The target is a bacterial carrier domain-containing protein, possibly just one domain of it: MKEKILNILKDIRPEFDFTASLNFIEDGMLDSFDIVTLVSELEDNFDVLIDGEDVIPENFDSIESIMNIIQKSKK

The starting binder is a 125-residue nanobody: DVQLVESGGGLVNPGGSLRLSCAASGRTSSNYTMGWFRQAPGKEREFVVAILPFDITRDAVSLEGRFTISRDNAKNTVYLQINSLRPEDTAVYYCASSTRVLTGLKTLQEGYDYWGQGTLVTVSS

Folding the sequences together gives this model.
Amino acid sequence: MKEKILNILKDIRPEFDFTASLNFIEDGMLDSFDIVTLVSELEDNFDVLIDGEDVIPENFDSIESIMNIIQKSKK
Amino acid sequence: DVQLVESGGGLVNPGGSLRLSCAASGRTSSNYTMGWFRQAPGKEREFVVAILPFDITRDAVSLEGRFTISRDNAKNTVYLQINSLRPEDTAVYYCASSTRVLTGLKTLQEGYDYWGQGTLVTVSS
């Protein structure tokens, strides 16, 4: 799971090393457009449906936060 | 369930402008993706513009920015501003919504769960 998430993040923002950050949003590594793109990629790659109400920066600020959202969104 | 009701269609002159409304009721959220589509007589329904979470917008490139989407979250309403109207803009305009974020080319066209009944826009020739 972690490896797929890191590959998705690298495809969105290849200029950043997401393994080196404690908070992607505070470190300026993802903006609102990136979060929207990330959500769609997560849905496709993990076969989940993420509810729009969960699309807030705090849910996508770390690998652990993203993993939690994927788990919450499983059918 | 979400119910979508379009309004604001009518007969307009070429070069004019029109604002369509889409009132949403039921299970709604400001973070849902809302889109506008249109279907001209004898043609397939086509994507026009969508508004995503964070008020990010996506439009069909072929429409060259003449169509602007906006959202009033207090009224659960989405608007379509149509400028510089042309006879080829004559169509039934549909509002659609999804509980997902739709950013891909295919999902912007096919990812909508709820649809309105449409409102007719006629541009005189």

The target site has a hydrophobic core of Phe33, Ile35, Val36, Val39, Leu49, Ile50, Val55, Ile56 and Pro57. Around it lie Ser32, Ser40, Gly52 and the acidic Glu43, Asp44 and Glu53. Numbering runs sequentially along each chain, without an antibody scheme, and every edit is to the binder. All structures here are models, and all binding outcomes are predictions drawn from them.

Round 1 makes S29M+N31L+F54I+V101R across all three CDRs. The starting nanobody has no reliable placement on the target, so the old residues have no known partners. The variant is predicted to bind more weakly. It is also unplaced, leaving no contacts to explain the result.

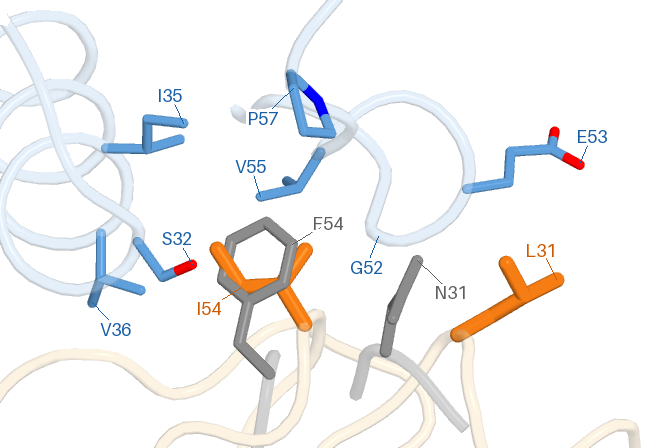
F54I and N31L near target Ile35, Val36, Gly52 and Val55, with old side chains gray, new ones orange and target residues blue. The close-ups each come from a single predicted structure, whose polar contacts are dashed; the text follows the consensus of the predictions, so the two can differ.

Round 2 tries P53Y in CDR2 of the same unplaced nanobody. Weaker binding is predicted, again without a dependable pose. Proline restricts the backbone, so losing it may loosen the loop.

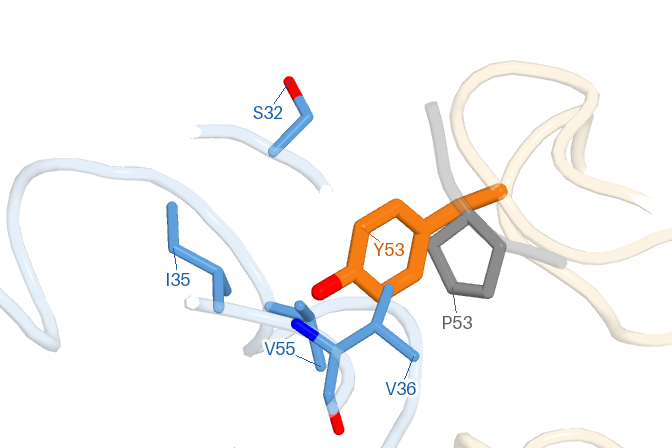
P53Y beside target Ser32, Ile35, Val36 and Val55.

Round 3 makes L102S+L108T, replacing two CDR3 leucines whose contacts are unknown. This variant is predicted to bind more tightly and becomes the working design. A pose now emerges: binder Ser102 rests on target Ser40 and hydrogen-bonds to Glu43, while binder Thr108 makes no lasting contact. A small hydroxyl plausibly suits this polar patch, although the edits arrive together.

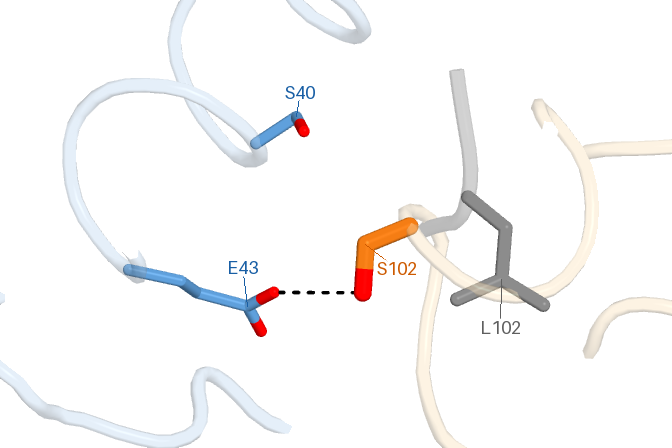
L102S with target Ser40 and Glu43.

Round 4 makes T99M+R100G+T103G+L105M in CDR3. Binder Thr99 shares a backbone hydrogen bond with target Gly52, and binder Arg100 and Leu105 lie against target Leu49 and Val36, respectively. Binder Thr103 has no regular partner. The prediction is tighter binding, and all four edits are kept.

The new residues graze the target at most. Elsewhere, binder Leu52 and Pro53 gain contact with target Val36, and binder Tyr32 trades packing on target Glu53 for a hydrogen bond to Asp51. A reshaped CDR3 may let CDR2 settle closer, but no single edit can take credit.

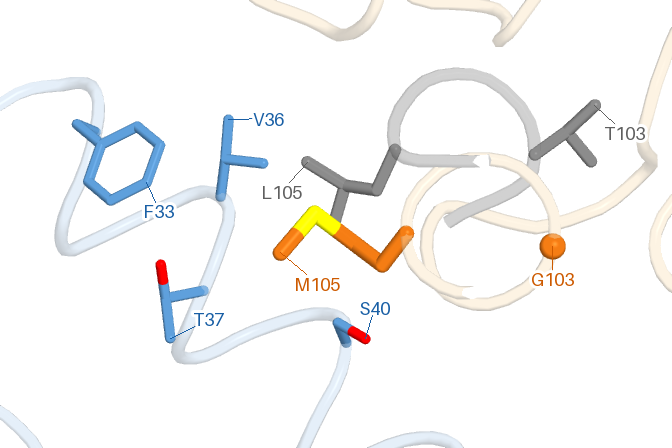
L105M and T103G near target Phe33, Val36, Thr37 and Ser40.

Round 5 makes T107E at a CDR3 position with no steady partner. The design is predicted to bind more tightly, so the edit stays. The glutamate has no steady partner either, and contacts do not explain the gain.

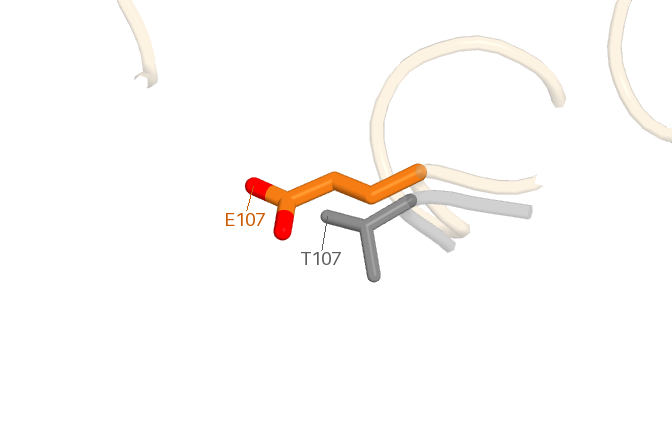
T107E, with no target residue near enough to draw.

Round 6 tries S102I. The binder's serine touches target Ser40 and Glu43, hydrogen-bonding to Glu43 through both backbone and side chain. Predicted binding is far weaker, and the pose becomes unreliable. This single edit shows that the serine matters, probably because isoleucine brings greasy bulk and no hydroxyl to a carboxylate.

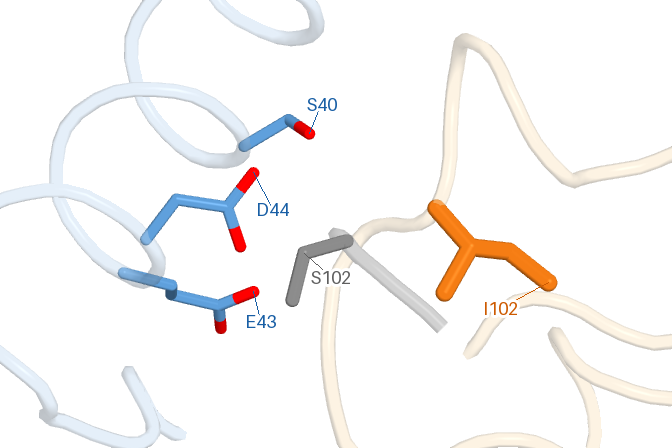
S102I facing target Ser40, Glu43 and Asp44.

Round 7 makes N31S+Y32Q in CDR1. Both old residues lie against target Gly52, and binder Asn31 also hydrogen-bonds to the backbone of target Val55. Predicted binding is about the same, and the working design stands. The new serine keeps only the Gly52 contact and the glutamine has none, suggesting that the lost interactions contribute little here.

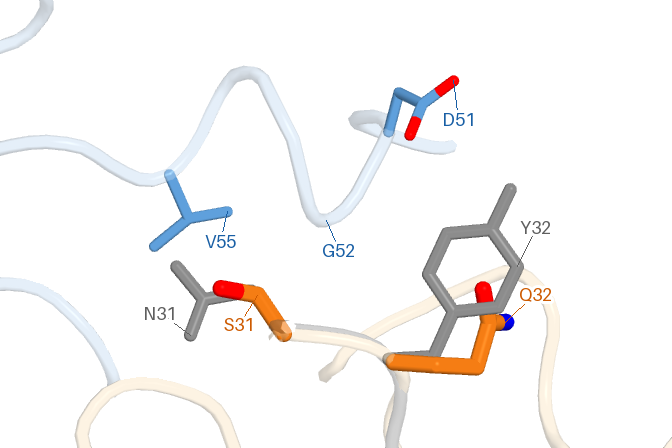
N31S and Y32Q near target Asp51, Gly52 and Val55.

Round 8 makes S29A+F54H+I56L+S102H. Binder Phe54 covers target Ser32, Ile35, Val36, Val55 and Pro57, and binder Ile56 meets target Ser32, Phe33 and Val36. Binder Ser29 touches target Glu53, and binder Ser102 holds target Glu43. The variant is predicted to bind much more weakly and cannot be placed reliably. Histidine may be too polar for the phenylalanine's patch and too large for the serine's, but the effects cannot be separated.

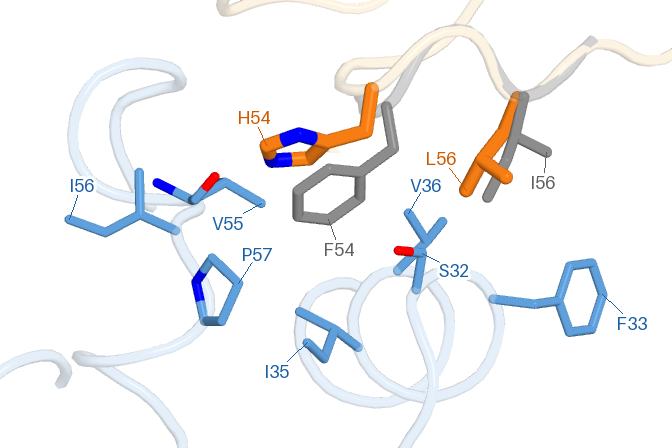
F54H and I56L laid onto the earlier pose, near target Phe33, Ile35, Val36, Val55 and Pro57.

Round 9 makes Y32W+G100R+S102L+T108L. Binder Tyr32 lies on target Gly52, binder Gly100 brushes target Glu43 and Leu49, binder Ser102 bonds to target Glu43, and binder Thr108 is free. Much weaker binding is predicted.

The pose shifts. Binder Arg100 forms a salt bridge with target Glu43, but binder Val101 loses its backbone bond to that residue. Neither new leucine holds a contact, the tryptophan only skims target Glu53, and binder Glu107 approaches the like-charged target Asp44. The salt bridge apparently cannot repay these losses.

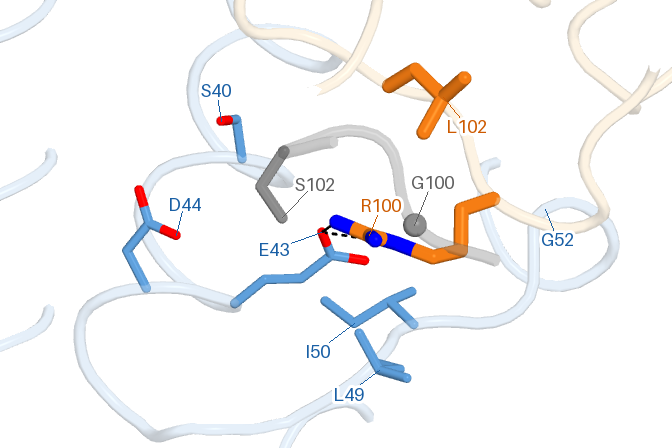
G100R and S102L near target Ser40, Glu43, Asp44 and Leu49.

Round 10 makes S30Y+F54Y+G100F+K106Y. Binder Ser30 is free, binder Phe54 occupies the hydrophobic patch, binder Gly100 lightly touches target Glu43 and Leu49, and binder Lys106 forms a salt bridge with target Asp44. The variant is predicted to bind far more weakly, with no trustworthy pose. Added bulk, a hydroxyl in the patch or the lost charge pair could each contribute.

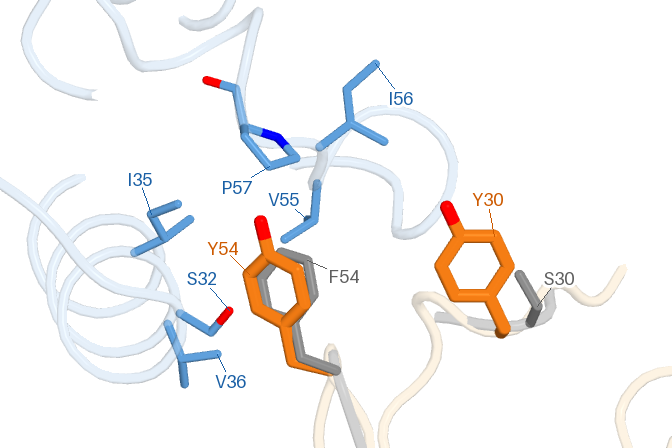
F54Y and S30Y laid onto the earlier pose, with target Ile35, Val36, Val55 and Pro57.

Round 11 makes F54I+S102Q, changing the binder's ring over target Ile35, Val36 and Val55 and its serine at target Glu43. Predicted binding weakens sharply, and the pose is lost. Isoleucine lacks the ring's broad face, and glutamine may be too long despite being polar. Either could account for the result.

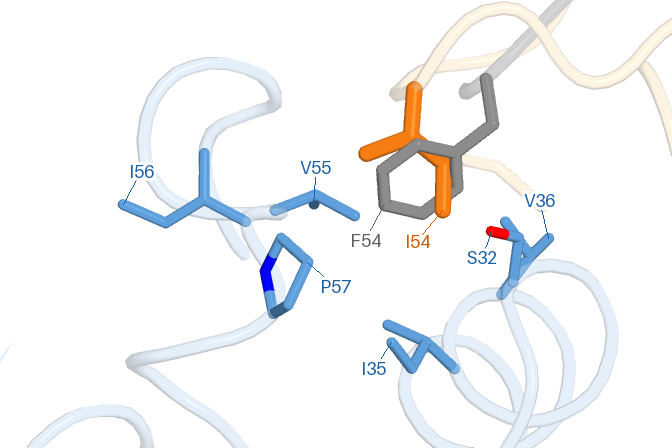
F54I with target Ser32, Ile35, Val36, Val55 and Pro57.

Round 12 makes S29G+G100R+V101L+M105L. Binder Val101 sits on target Val36, Val39 and Ser40, with a backbone bond to Glu43. Binder Ser29 touches target Glu53, binder Gly100 grazes target Glu43 and Leu49, and binder Met105 grazes target Val36 and Ser40. This set is predicted to bind more weakly.

Binder Arg100 gains a salt bridge with target Asp47, and binder Arg27 gains one with target Asp51. However, binder Gly29 loses its contact, binder Leu101 no longer meets target Ser40, and binder Ser102 stops packing against target Glu43. Close fit may matter more than extra charge pairs.

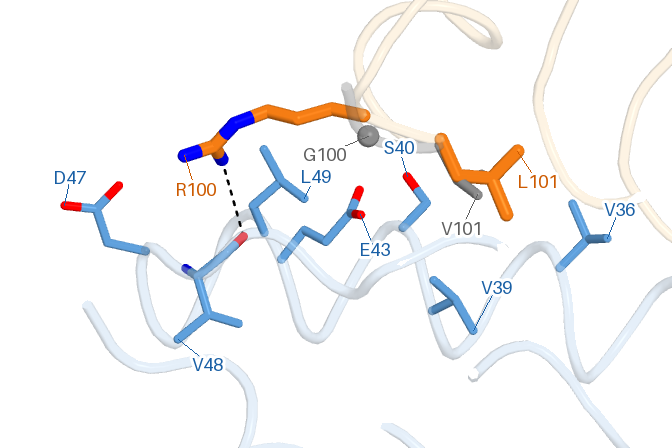
V101L and G100R near target Val39, Ser40, Glu43, Asp47 and Leu49.

Round 13 makes N31H+P53L. Binder Asn31 contacts target Gly52 and the Val55 backbone, while binder Pro53 rests on target Val36 and Val55. Far weaker binding is predicted. The histidine finds no steady partner. The leucine additionally reaches target Val39, but binder Phe54 loses target Val55 and Pro57, and binder Ser102 loses target Ser40. A larger residue at 53 may displace its neighbor.

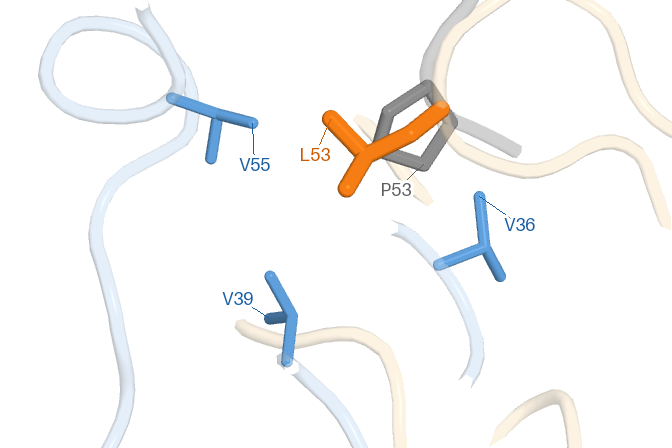
P53L against target Val36, Val39 and Val55.

Round 14 makes Y32Q+L52Y. Binder Tyr32 lies on target Gly52, and binder Leu52 on target Val36. The pair is predicted to bind more tightly and joins the working design. The glutamine has no lasting contact, the new tyrosine keeps target Val36, and binder Ile56 and Ser102 each shed some packing. Since Y32Q was part of a neutral pair in round 7, a broader ring over the valine is the likelier cause, though the contacts do not establish it.

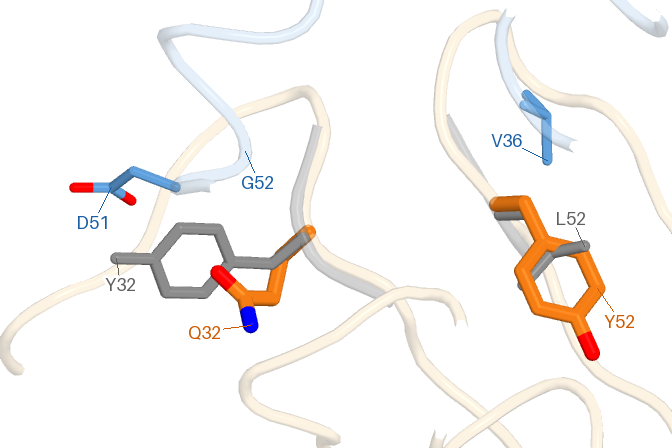
Y32Q and L52Y with target Val36, Asp51 and Gly52.

Round 15 tries V101F. The binder's valine nestles against target Val39 and Ser40, and its backbone bonds to Glu43. The variant is predicted to bind much more weakly, and no reliable pose remains. The space probably cannot take a ring, consistent with the setbacks in variants carrying arginine or leucine here.

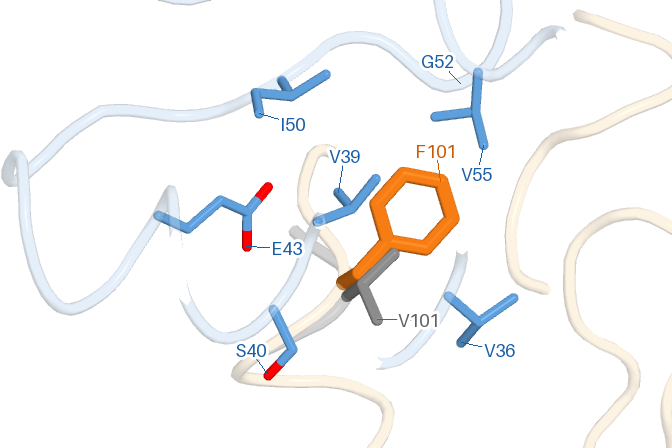
V101F near target Val36, Val39, Ser40 and Glu43.

Round 16 makes N31H+Y52I+F54M+M99W. Binder Asn31 bonds to the backbone of target Gly52 and Val55. Binder Tyr52 and Met99 lie on target Val36 and Leu49, respectively, and binder Phe54 fills its usual patch. The prediction is far weaker binding.

The isoleucine and methionine keep their predecessors' partners, but the histidine lacks the hydrogen bonds, the tryptophan only brushes the target, and binder Pro53 leaves target Val36. Touching the same residues need not mean fitting them equally well.

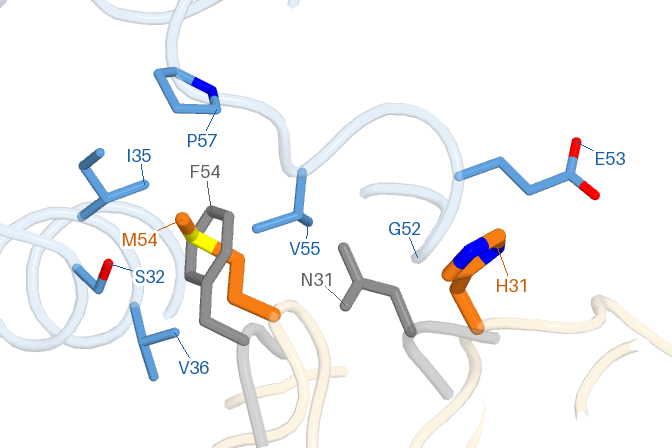
F54M and N31H near target Ile35, Val36, Gly52, Glu53 and Val55.

Round 17 makes N31Y+P53G, replacing the binder's asparagine at the backbone of target Gly52 and Val55 and its proline on target Val36 and Val55. Predicted binding is much weaker, with no dependable pose. Tyrosine may crowd the target backbone, while glycine gives up both packing and rigidity.

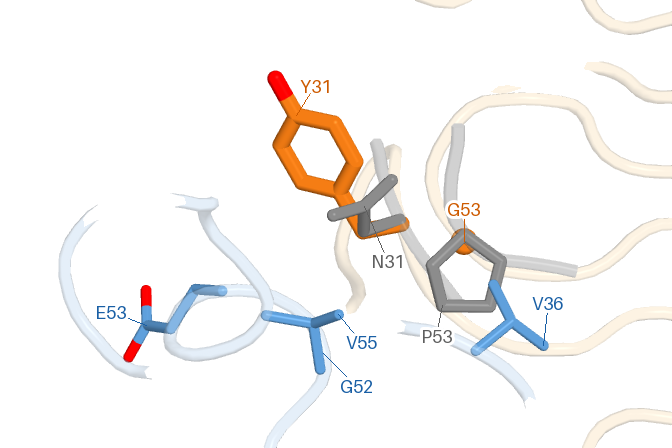
N31Y and P53G laid onto the earlier pose, near target Val36, Gly52, Glu53 and Val55.

The best design comes from round 14 and carries Y32Q+L52Y+T99M+R100G+L102S+T103G+L105M+T107E+L108T. It is predicted to bind far more tightly than the start, with moderate confidence in the modeled interface. Its sequence is: DVQLVESGGGLVNPGGSLRLSCAASGRTSSNQTMGWFRQAPGKEREFVVAIYPFDITRDAVSLEGRFTISRDNAKNTVYLQINSLRPEDTAVYYCASSMGVSGGMKETQEGYDYWGQGTLVTVSS

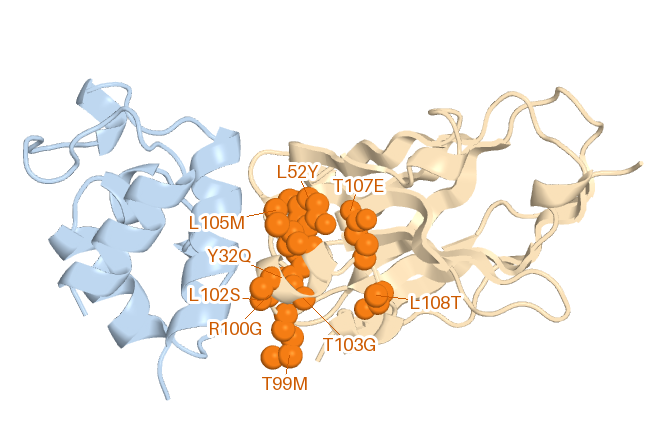
The final complex, with the target pale blue, the binder pale orange and side chains that differ from the start as orange spheres.

The predictions favor a hydrophobic CDR2 surface over target Phe33, Ile35, Val36, Val55 and Pro57. The binder supplies it with an aromatic Tyr52, a compact and rigid Pro53, a broad nonpolar Phe54 and an aliphatic Ile56. In CDR3, they favor Met99 on target Leu49, a small hydrophobic Val101 on target Val39 and Ser40, and a small hydroxyl-bearing Ser102, with the last two hydrogen-bonding to target Glu43. Binder Asn31 bonds to the target backbone, although serine appears tolerable there.

The clearest things to avoid, each supported by a single edit, are a large ring at binder position 53 or 101 and greasy bulk at 102. Replacing binder Phe54 or putting large residues at 31 or 100 is also disfavored, but only on evidence from combined edits. Although the target is acidic, the variants that gain salt bridges while disturbing the fit around its Ser40 and Glu43 are predicted to bind more weakly.